# Shaping an antibody against the SMOC1 thyroglobulin type-1 domain

The target is a thyroglobulin type-1 domain of mouse SPARC-related modular calcium-binding protein 1 (SMOC1). Its site combines loops with short stretches of helix and strand, presenting aromatic and polar side chains to an antibody Fv.

Target sequence: QSKCRLERAQALEQAKKPQEAVFVPECGEDGSFTQVQCHTYTGYCWCVTPDGKPISGSSVQNKTPVC

Starting antibody: VH: QVQLVQSGAEVKKPGASVKVSCKASGYTFTSFFMNWVRQATGQGLEWMGWILPKLGIAGYAQKFQGRVTMTRNTSISTAYMELSSLRSEDTAVYYCARLIQRGEHQYLDYWGQGTTVTVSS VL: QSVLTQPPSVSAAPGQKVTISCSGSSSNIGRYHVSWYQQLPGTAPKLLIYDDNQRPSGIPDRFSGSKSGTSATLGITGLQTGDEADYYCGTFILRSNEQSVFGGGTKLTVL

Here is the predicted structure of the unmutated complex.
Amino acid sequence: QSKCRLERAQALEQAKKPQEAVFVPECGEDGSFTQVQCHTYTGYCWCVTPDGKPISGSSVQNKTPVC
Amino acid sequence: QVQLVQSGAEVKKPGASVKVSCKASGYTFTSFFMNWVRQATGQGLEWMGWILPKLGIAGYAQKFQGRVTMTRNTSISTAYMELSSLRSEDTAVYYCARLIQRGEHQYLDYWGQGTTVTVSS
Amino acid sequence: QSVLTQPPSVSAAPGQKVTISCSGSSSNIGRYHVSWYQQLPGTAPKLLIYDDNQRPSGIPDRFSGSKSGTSATLGITGLQTGDEADYYCGTFILRSNEQSVFGGGTKLTVL
């Protein structure tokens, strides 16, 4: 199972816990991280490397970043 | 049991910066938003912003945009608020408070003891 | 100036009831949940009511909250001298910082 799909499954399990913040990564059809990741409840989006690491300085709120 | 323990009082001159810390214990630090709120003597509560420690992303009240930075060190479960270009109007008690987020339900359930910052010449 | 408007002060005798109002708009109270905070003299604020009308564990049922339209109300019955404090309503919206505000606060005096 890809790193993205594993992290997504773990995040969905965390989402079952009350009161905790949740970020669920977005995976492409091939199981890779999509280039843009967004956090639903804050409206932040940022760019990631192919292995899912945030690219420093790429975060924007309520907009889509240019990667 | 949840505890938020803040750094000690600070005295600063106008134009300086202050960085207040908030050490969390009794819960998974990275799983909860941390908010910062201040209160000048005899005045009401003023919300300053939030940070999500897991991602390191922060949102700030418009009034403080450009002067405030919220950061964290996840290895020691500590959140930080730095306010720059201080003026006498920034003299206040600064609180950290944990924000609960359950879908669209958001509230501040635990508060630090407060850190007094005095800005005077 | 606060987006959420509270009366600056209220008072009542021990054993009586008071209500504290929090007036907002369709863009805050009319759309988002309200929480209430108690600040006893010389202390940090404490959560009193969340999700408009829910009490956290340890808060006695003489404290209640309600919301109608664009207004929220904190009710306190059986007033005690230990209830003398400042009370704040608030909304905290992660996507919208302009909707993340406290009310101006209400000083409760128990006479």

All structures and binding outcomes here come from computation, not measurement. Numbering runs sequentially along each chain. Antibody residues and changes are marked heavy or light, and unmarked residues belong to the target.

## The CDR3 loops around Q19 and Y41

At the start, heavy Q101 rests on Y41, heavy G103 grazes it, and light L94 lies against Y41 and T42 while its backbone hydrogen-bonds to Q61. What does heavy Q101→W/G103→Q/light L94→T do? The mutant ranks far worse, so the starting antibody remains the working design. No reliable pose emerges, leaving crowding near Y41 as only a guess.

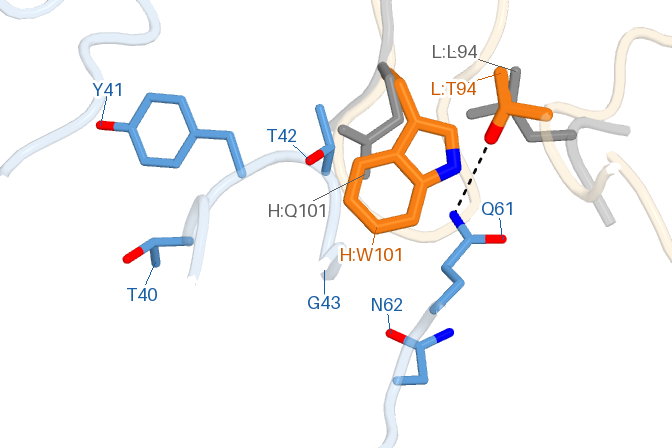
Heavy Q101→W/light L94→T is shown near Y41, T42 and Q61, with the old binder laid onto the new pose, old side chains gray, new ones orange and target residues blue. These views use one predicted model apiece and draw its polar contacts as dashes; the description keeps to bonds found in a majority of the models.

Heavy F33 touches A21 and T42, heavy W50 touches T42 and Y44, and light R95 lies along Y41 to G43, hydrogen-bonding to T40 and N62. How does heavy F33→I/W50→Y/light R95→K fare? It probably ranks worse. Its placement is uncertain, though the smaller side chains may cover T42 less well.

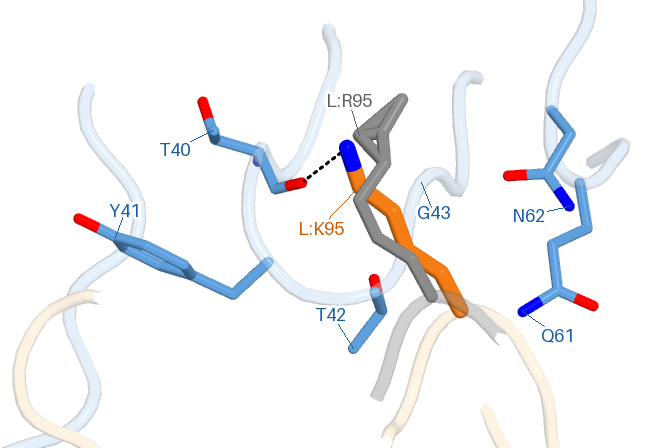
Light R95→K appears beside T40 to G43, Q61 and N62.

Heavy F32 meets Q19 and E20, heavy Q101 meets Y41, and heavy R102 meets P18 and Q19. What follows from heavy F32→Y/Q101→F/R102→Y? A much weaker binder is expected. There is no dependable pose, but adjacent rings may suit this largely polar target loop poorly.

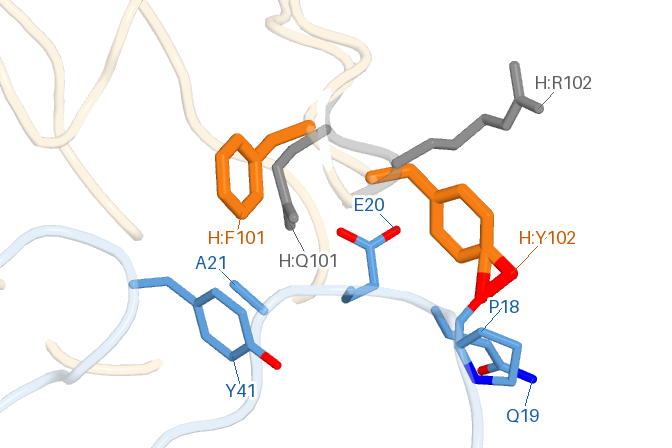
Heavy Q101→F/R102→Y is shown near P18, Q19 and Y41, with the old binder laid onto the new pose.

What about heavy Q101→Y/R102→Y/Y107→A, which alters the same contacts with Y41, P18 and Q19 and removes a ring that grazes Q19? The combination is predicted to impair binding. Its geometry is too uncertain to reveal why.

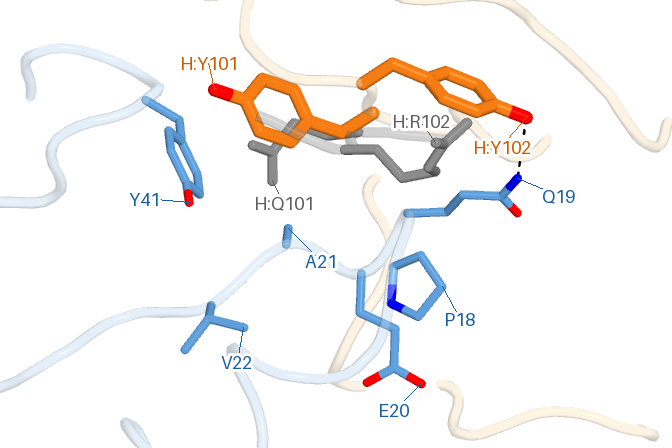
Heavy Q101→Y/R102→Y is drawn with P18 to V22 and Y41.

Heavy F33→L/R102→H/light L94→G shortens side chains touching A21 and T42, P18 and Q19, and Y41 and T42, respectively. Where does this mutant rank? It ranks worse and lacks a trustworthy pose. Reduced packing around T42 is one possible cause.

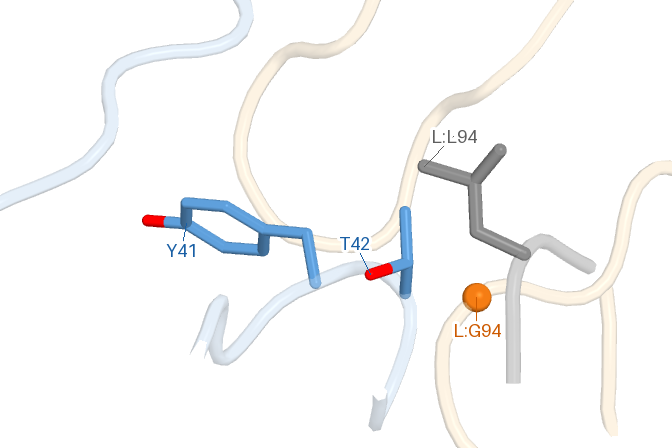
Light L94→G sits beside Y41 and T42.

Heavy L55 nestles against F23, H39 and W46. What happens with heavy L55→F/Q101→F/R102→H, which also replaces the residues on Y41 and on P18 and Q19? Binding is predicted to be greatly impaired. The contacts cannot be assigned reliably, although either phenylalanine might be too bulky.

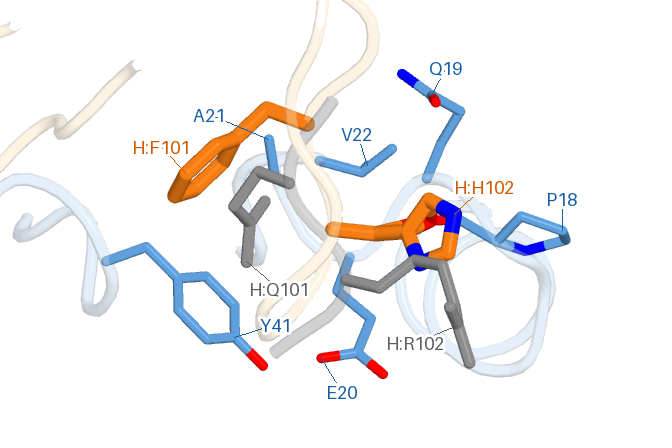
Heavy Q101→F/R102→H appears with P18 to V22 and Y41.

## Around E20, A21 and T42

Heavy S31 touches E20 and shares a backbone hydrogen bond with A21. How does heavy S31→N/L55→P/R102→H fare, given that it also replaces the leucine on F23, H39 and W46 and the arginine on P18 and Q19? The modelled interface improves greatly, and this mutant becomes the working design.

Heavy N31 keeps the A21 bond, hydrogen-bonds to E20 and reaches Q14. Heavy P55 lies on F23 and W46, heavy L52 takes up H39, and heavy I57 shifts from Y44 to W46. Heavy H102 has no lasting contact, and heavy A58 loses its backbone bond to Y44. The amide's reach and proline's compact fit against aromatic rings may both help, but neither is tested alone.

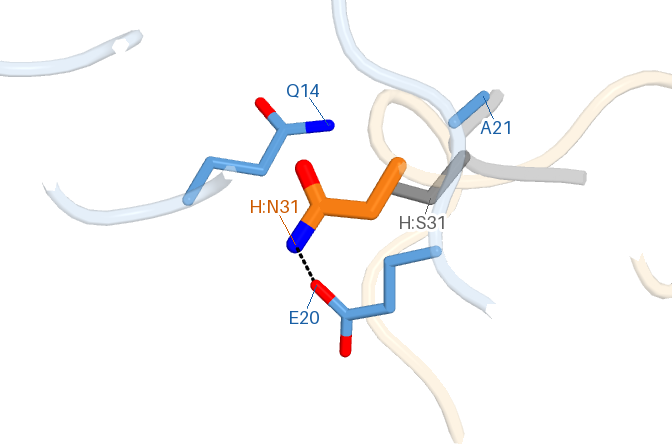
Heavy S31→N is shown with Q14, E20 and A21.

Light R95 now hydrogen-bonds to the T40 backbone and to Q61, light S96 grazes Q61, and heavy T30 has no stable contact. What does heavy T30→H/light R95→K/S96→Q bring? A weaker binder is expected. The lysine keeps both bonds and rests on Y41 and T42, while the other new residues only brush the target, so the contacts do not explain the decline.

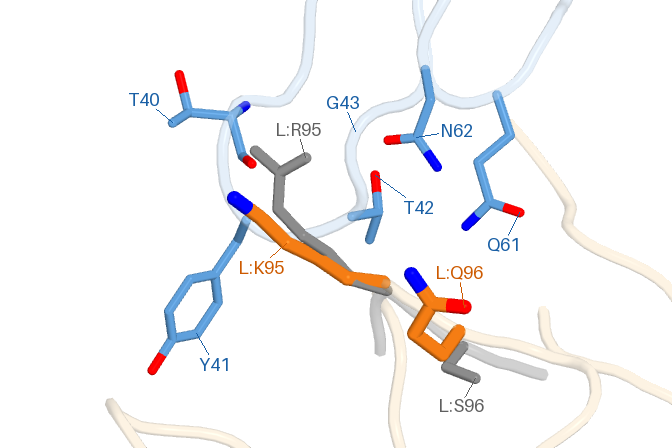
Light R95→K/S96→Q is drawn near T40, Y41, T42, Q61 and N62.

With heavy N31 bonded to E20 and A21, heavy F33 against A21, H39 and T42, and heavy E104 skimming Y41, how does heavy N31→K/F33→L/E104→F rank? It ranks far worse. The lysine forms a salt bridge with E20 but approaches the positive K17. The leucine hardly reaches its neighbours, and the new phenylalanine finds no steady partner. Repulsion and lost packing plausibly outweigh the salt bridge.

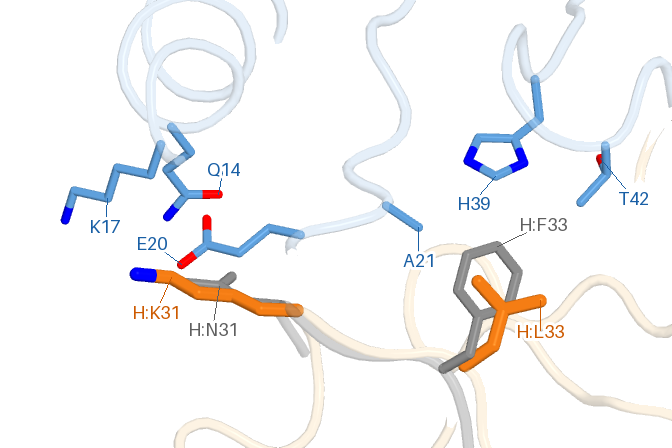
Heavy N31→K/F33→L appears among K17, E20, A21, H39 and T42.

Heavy F32 lies on E20, heavy F33 on A21, H39 and T42, and heavy Y107 just reaches Q19. What is the effect of heavy F32→K/F33→N/Y107→S? The modelled interface deteriorates. Another salt bridge to E20 forms, but heavy N33 only grazes T42, and heavy N31 loses its backbone bond to A21. Again, a charge pair seems a poor trade for aromatic packing.

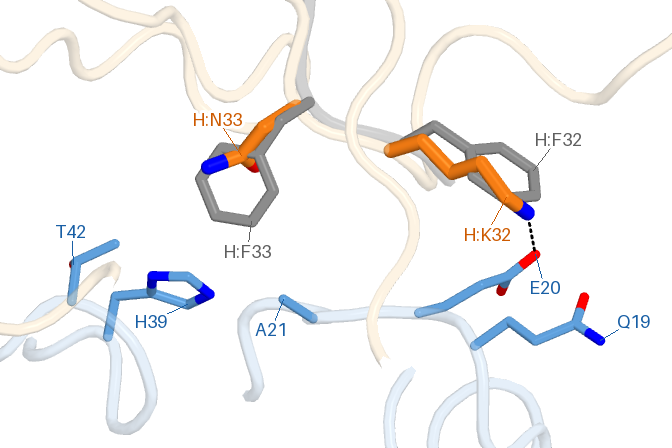
Heavy F32→K/F33→N is shown near E20, A21, H39 and T42.

## Y41 and the aromatic patch at F23 and W46

Heavy Q101 rests on Y41, heavy E104 brushes it, and heavy L108 has no lasting target contact. What comes of heavy Q101→F/E104→Y/L108→M? The mutant is expected to be a far weaker binder. Both rings touch Y41, and heavy F101 also meets E20 and A21, but light R95 loses its backbone bond to Q61. Placing a nonpolar ring against charged E20 may cost more than the added packing returns.

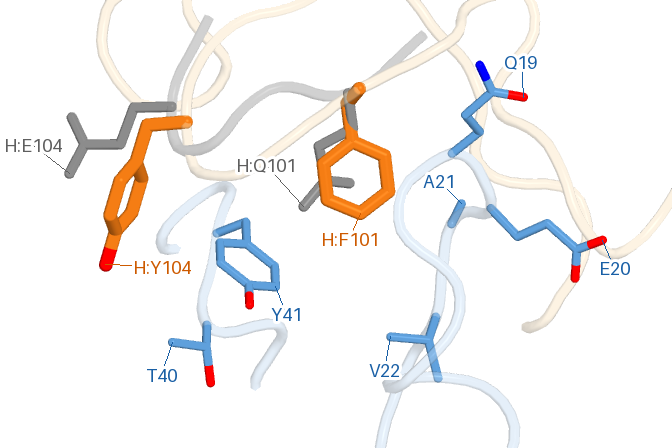
Heavy Q101→F/E104→Y is drawn with E20, A21 and Y41.

Heavy L52 touches H39, light N97 skims Y44 and Q61, and light F92 has no steady target partner. How does heavy L52→M/light F92→N/N97→A compare? It ranks slightly better and becomes the working design. The methionine reaches both F23 and H39, heavy P55 and heavy I57 gain the target's P54, and heavy E104 hydrogen-bonds to Y41. Light R95 loses its bonds to T40 and Q61, perhaps offsetting much of the benefit of a better-filled aromatic patch.

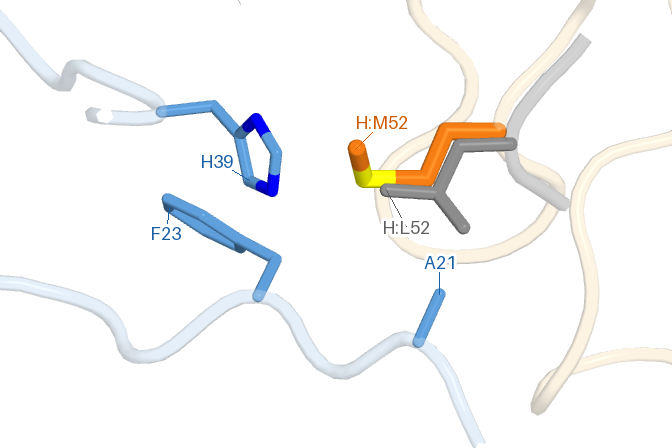
Heavy L52→M sits near A21, F23 and H39.

Heavy Q106 hydrogen-bonds to Y41, heavy H105 makes no stable contact, and light A97 grazes Q61. What does heavy H105→G/Q106→F/light A97→N do? It is predicted to improve binding, and all three changes enter the working design. Heavy F106 lies against Y41, the restored light N97 hydrogen-bonds to Q61, and heavy Q101 gains a backbone bond with Q19. Heavy E104 and light L94 let go of Y41. Glycine may let the loop settle with ring against ring, though the contributions cannot be separated.

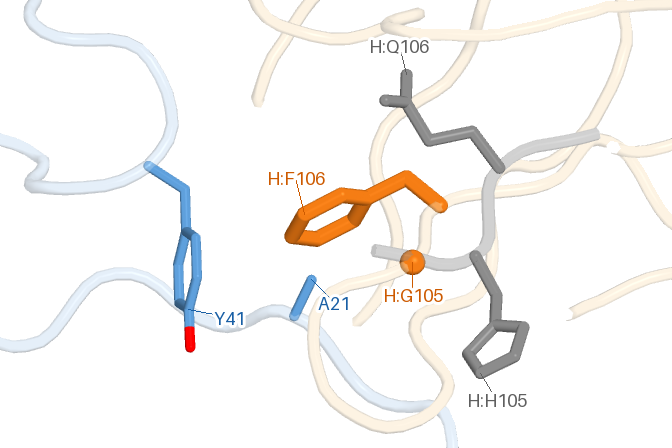
Heavy H105→G/Q106→F appears beside A21 and Y41.

## Light CDR3 and heavy CDR2

Light L94 now rests on T42, light N97 bonds to Q61, and heavy L108 still lacks a steady contact. Where does heavy L108→M/light L94→G/N97→A land? It ranks worse. Both shortened light residues merely brush the target, and heavy F33 slips off T42. Uncovering T42 and losing the Q61 bond are the likely costs.

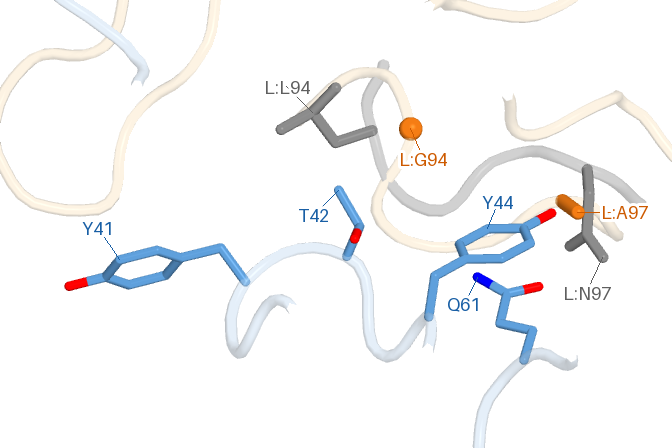
Light L94→G/N97→A is shown with Y41, T42, Y44 and Q61.

Heavy P55 fits against the target's F23, W46 and P54, heavy F106 against Y41, and light L94 against T42. What happens with heavy P55→F/F106→L/light L94→G? The modelled interface deteriorates sharply. Heavy L106 retains Y41, but heavy F55 misses W46, the glycine scarcely reaches T42, and heavy N31 loses its bonds to E20 and A21. The larger ring may displace the neighbouring loop.

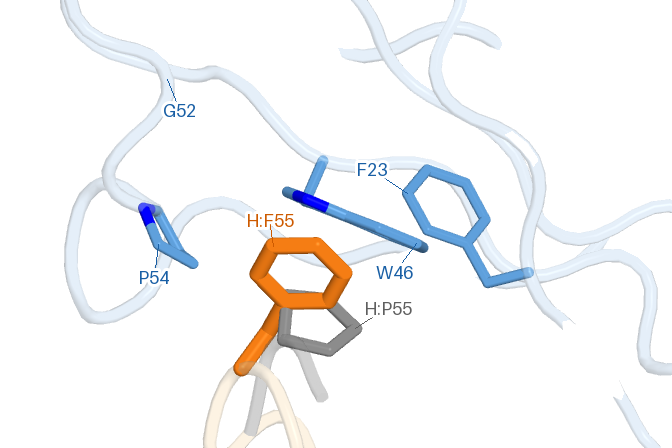
Heavy P55→F is drawn among the target's F23, W46, G52 and P54.

Heavy P53 has no lasting target contact, heavy P55 occupies the F23 and W46 patch, and heavy Q101 hydrogen-bonds to Q19 and Y41. How does heavy P53→T/P55→F/Q101→F fare? A far weaker binder is expected. With no credible pose the cause stays open, but removing two prolines could loosen heavy CDR2, and phenylalanine lacks glutamine's hydrogen-bonding amide.

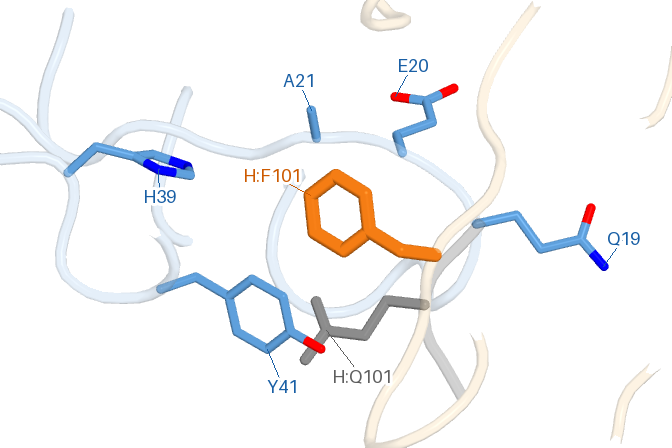
Heavy Q101→F appears near Q19, E20, A21, H39 and Y41.

Heavy F33 spans A21, H39 and T42, heavy K54 grazes F23, and light L94 covers T42. What results from heavy F33→L/K54→L/light L94→Q? The changes are predicted to impair binding severely. Light Q94 gains hydrogen bonds to the Y41 backbone and Q61, yet heavy L33 keeps only H39, and heavy N31 loses its A21 bond. The new bonds apparently cannot make up for a looser heavy CDR1.

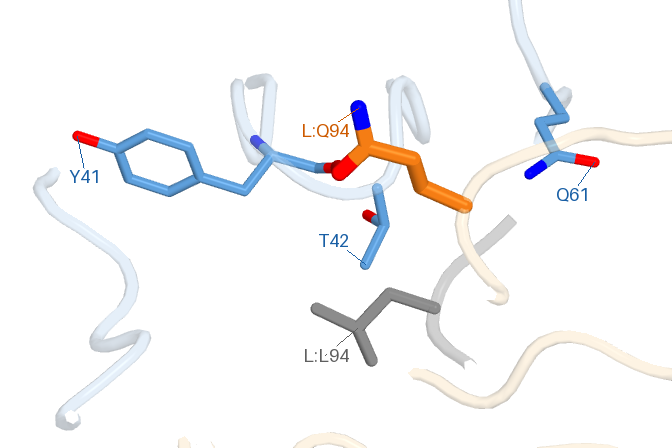
Light L94→Q is shown beside Y41, T42 and Q61.

## The interface as a whole

The best design carries heavy S31→N/L52→M/L55→P/R102→H/H105→G/Q106→F/light F92→N. It ranks far better than the start, and its interface is modelled with confidence.

Its sequence: VH: QVQLVQSGAEVKKPGASVKVSCKASGYTFTNFFMNWVRQATGQGLEWMGWIMPKPGIAGYAQKFQGRVTMTRNTSISTAYMELSSLRSEDTAVYYCARLIQHGEGFYLDYWGQGTTVTVSS VL: QSVLTQPPSVSAAPGQKVTISCSGSSSNIGRYHVSWYQQLPGTAPKLLIYDDNQRPSGIPDRFSGSKSGTSATLGITGLQTGDEADYYCGTNILRSNEQSVFGGGTKLTVL

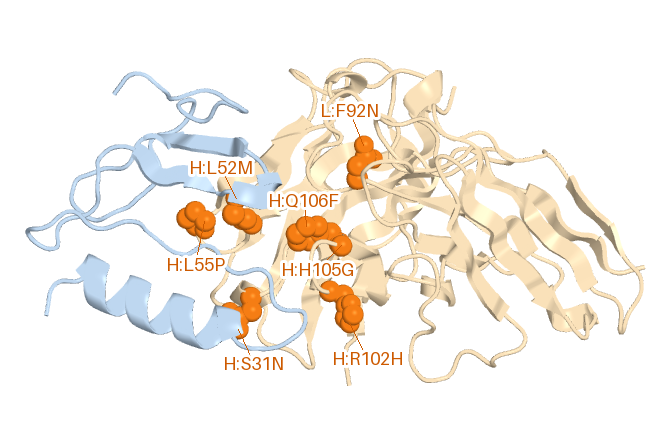
The whole complex is shown with the target pale blue, the binder pale orange and the side chains that differ from the start as orange spheres.

Because the changes come in groups, preferences at single positions are inferences. Along Q14 and Q19 to V22, the predictions favor neutral hydrogen-bonding residues: asparagine at heavy 31 for Q14, E20 and the A21 backbone, and glutamine at heavy 101 for the Q19 backbone and nearby Y41.

In the centre, they favor phenylalanine at heavy 33 across A21, H39 and T42, and another at heavy 106 on Y41. Heavy W50, light L94 and light R95 surround T42, while light N97 bonds to Q61. The patch formed by F23, H39 and W46 suits flexible or compact nonpolar residues, here heavy M52, heavy P55 and heavy I57.

The predictions disfavor mutants with an aromatic ring at heavy 101, phenylalanine at heavy 55, a smaller residue at heavy 33, or glycine or a polar residue at light 94. They also argue against trading the packing at heavy 33 for a salt bridge to E20.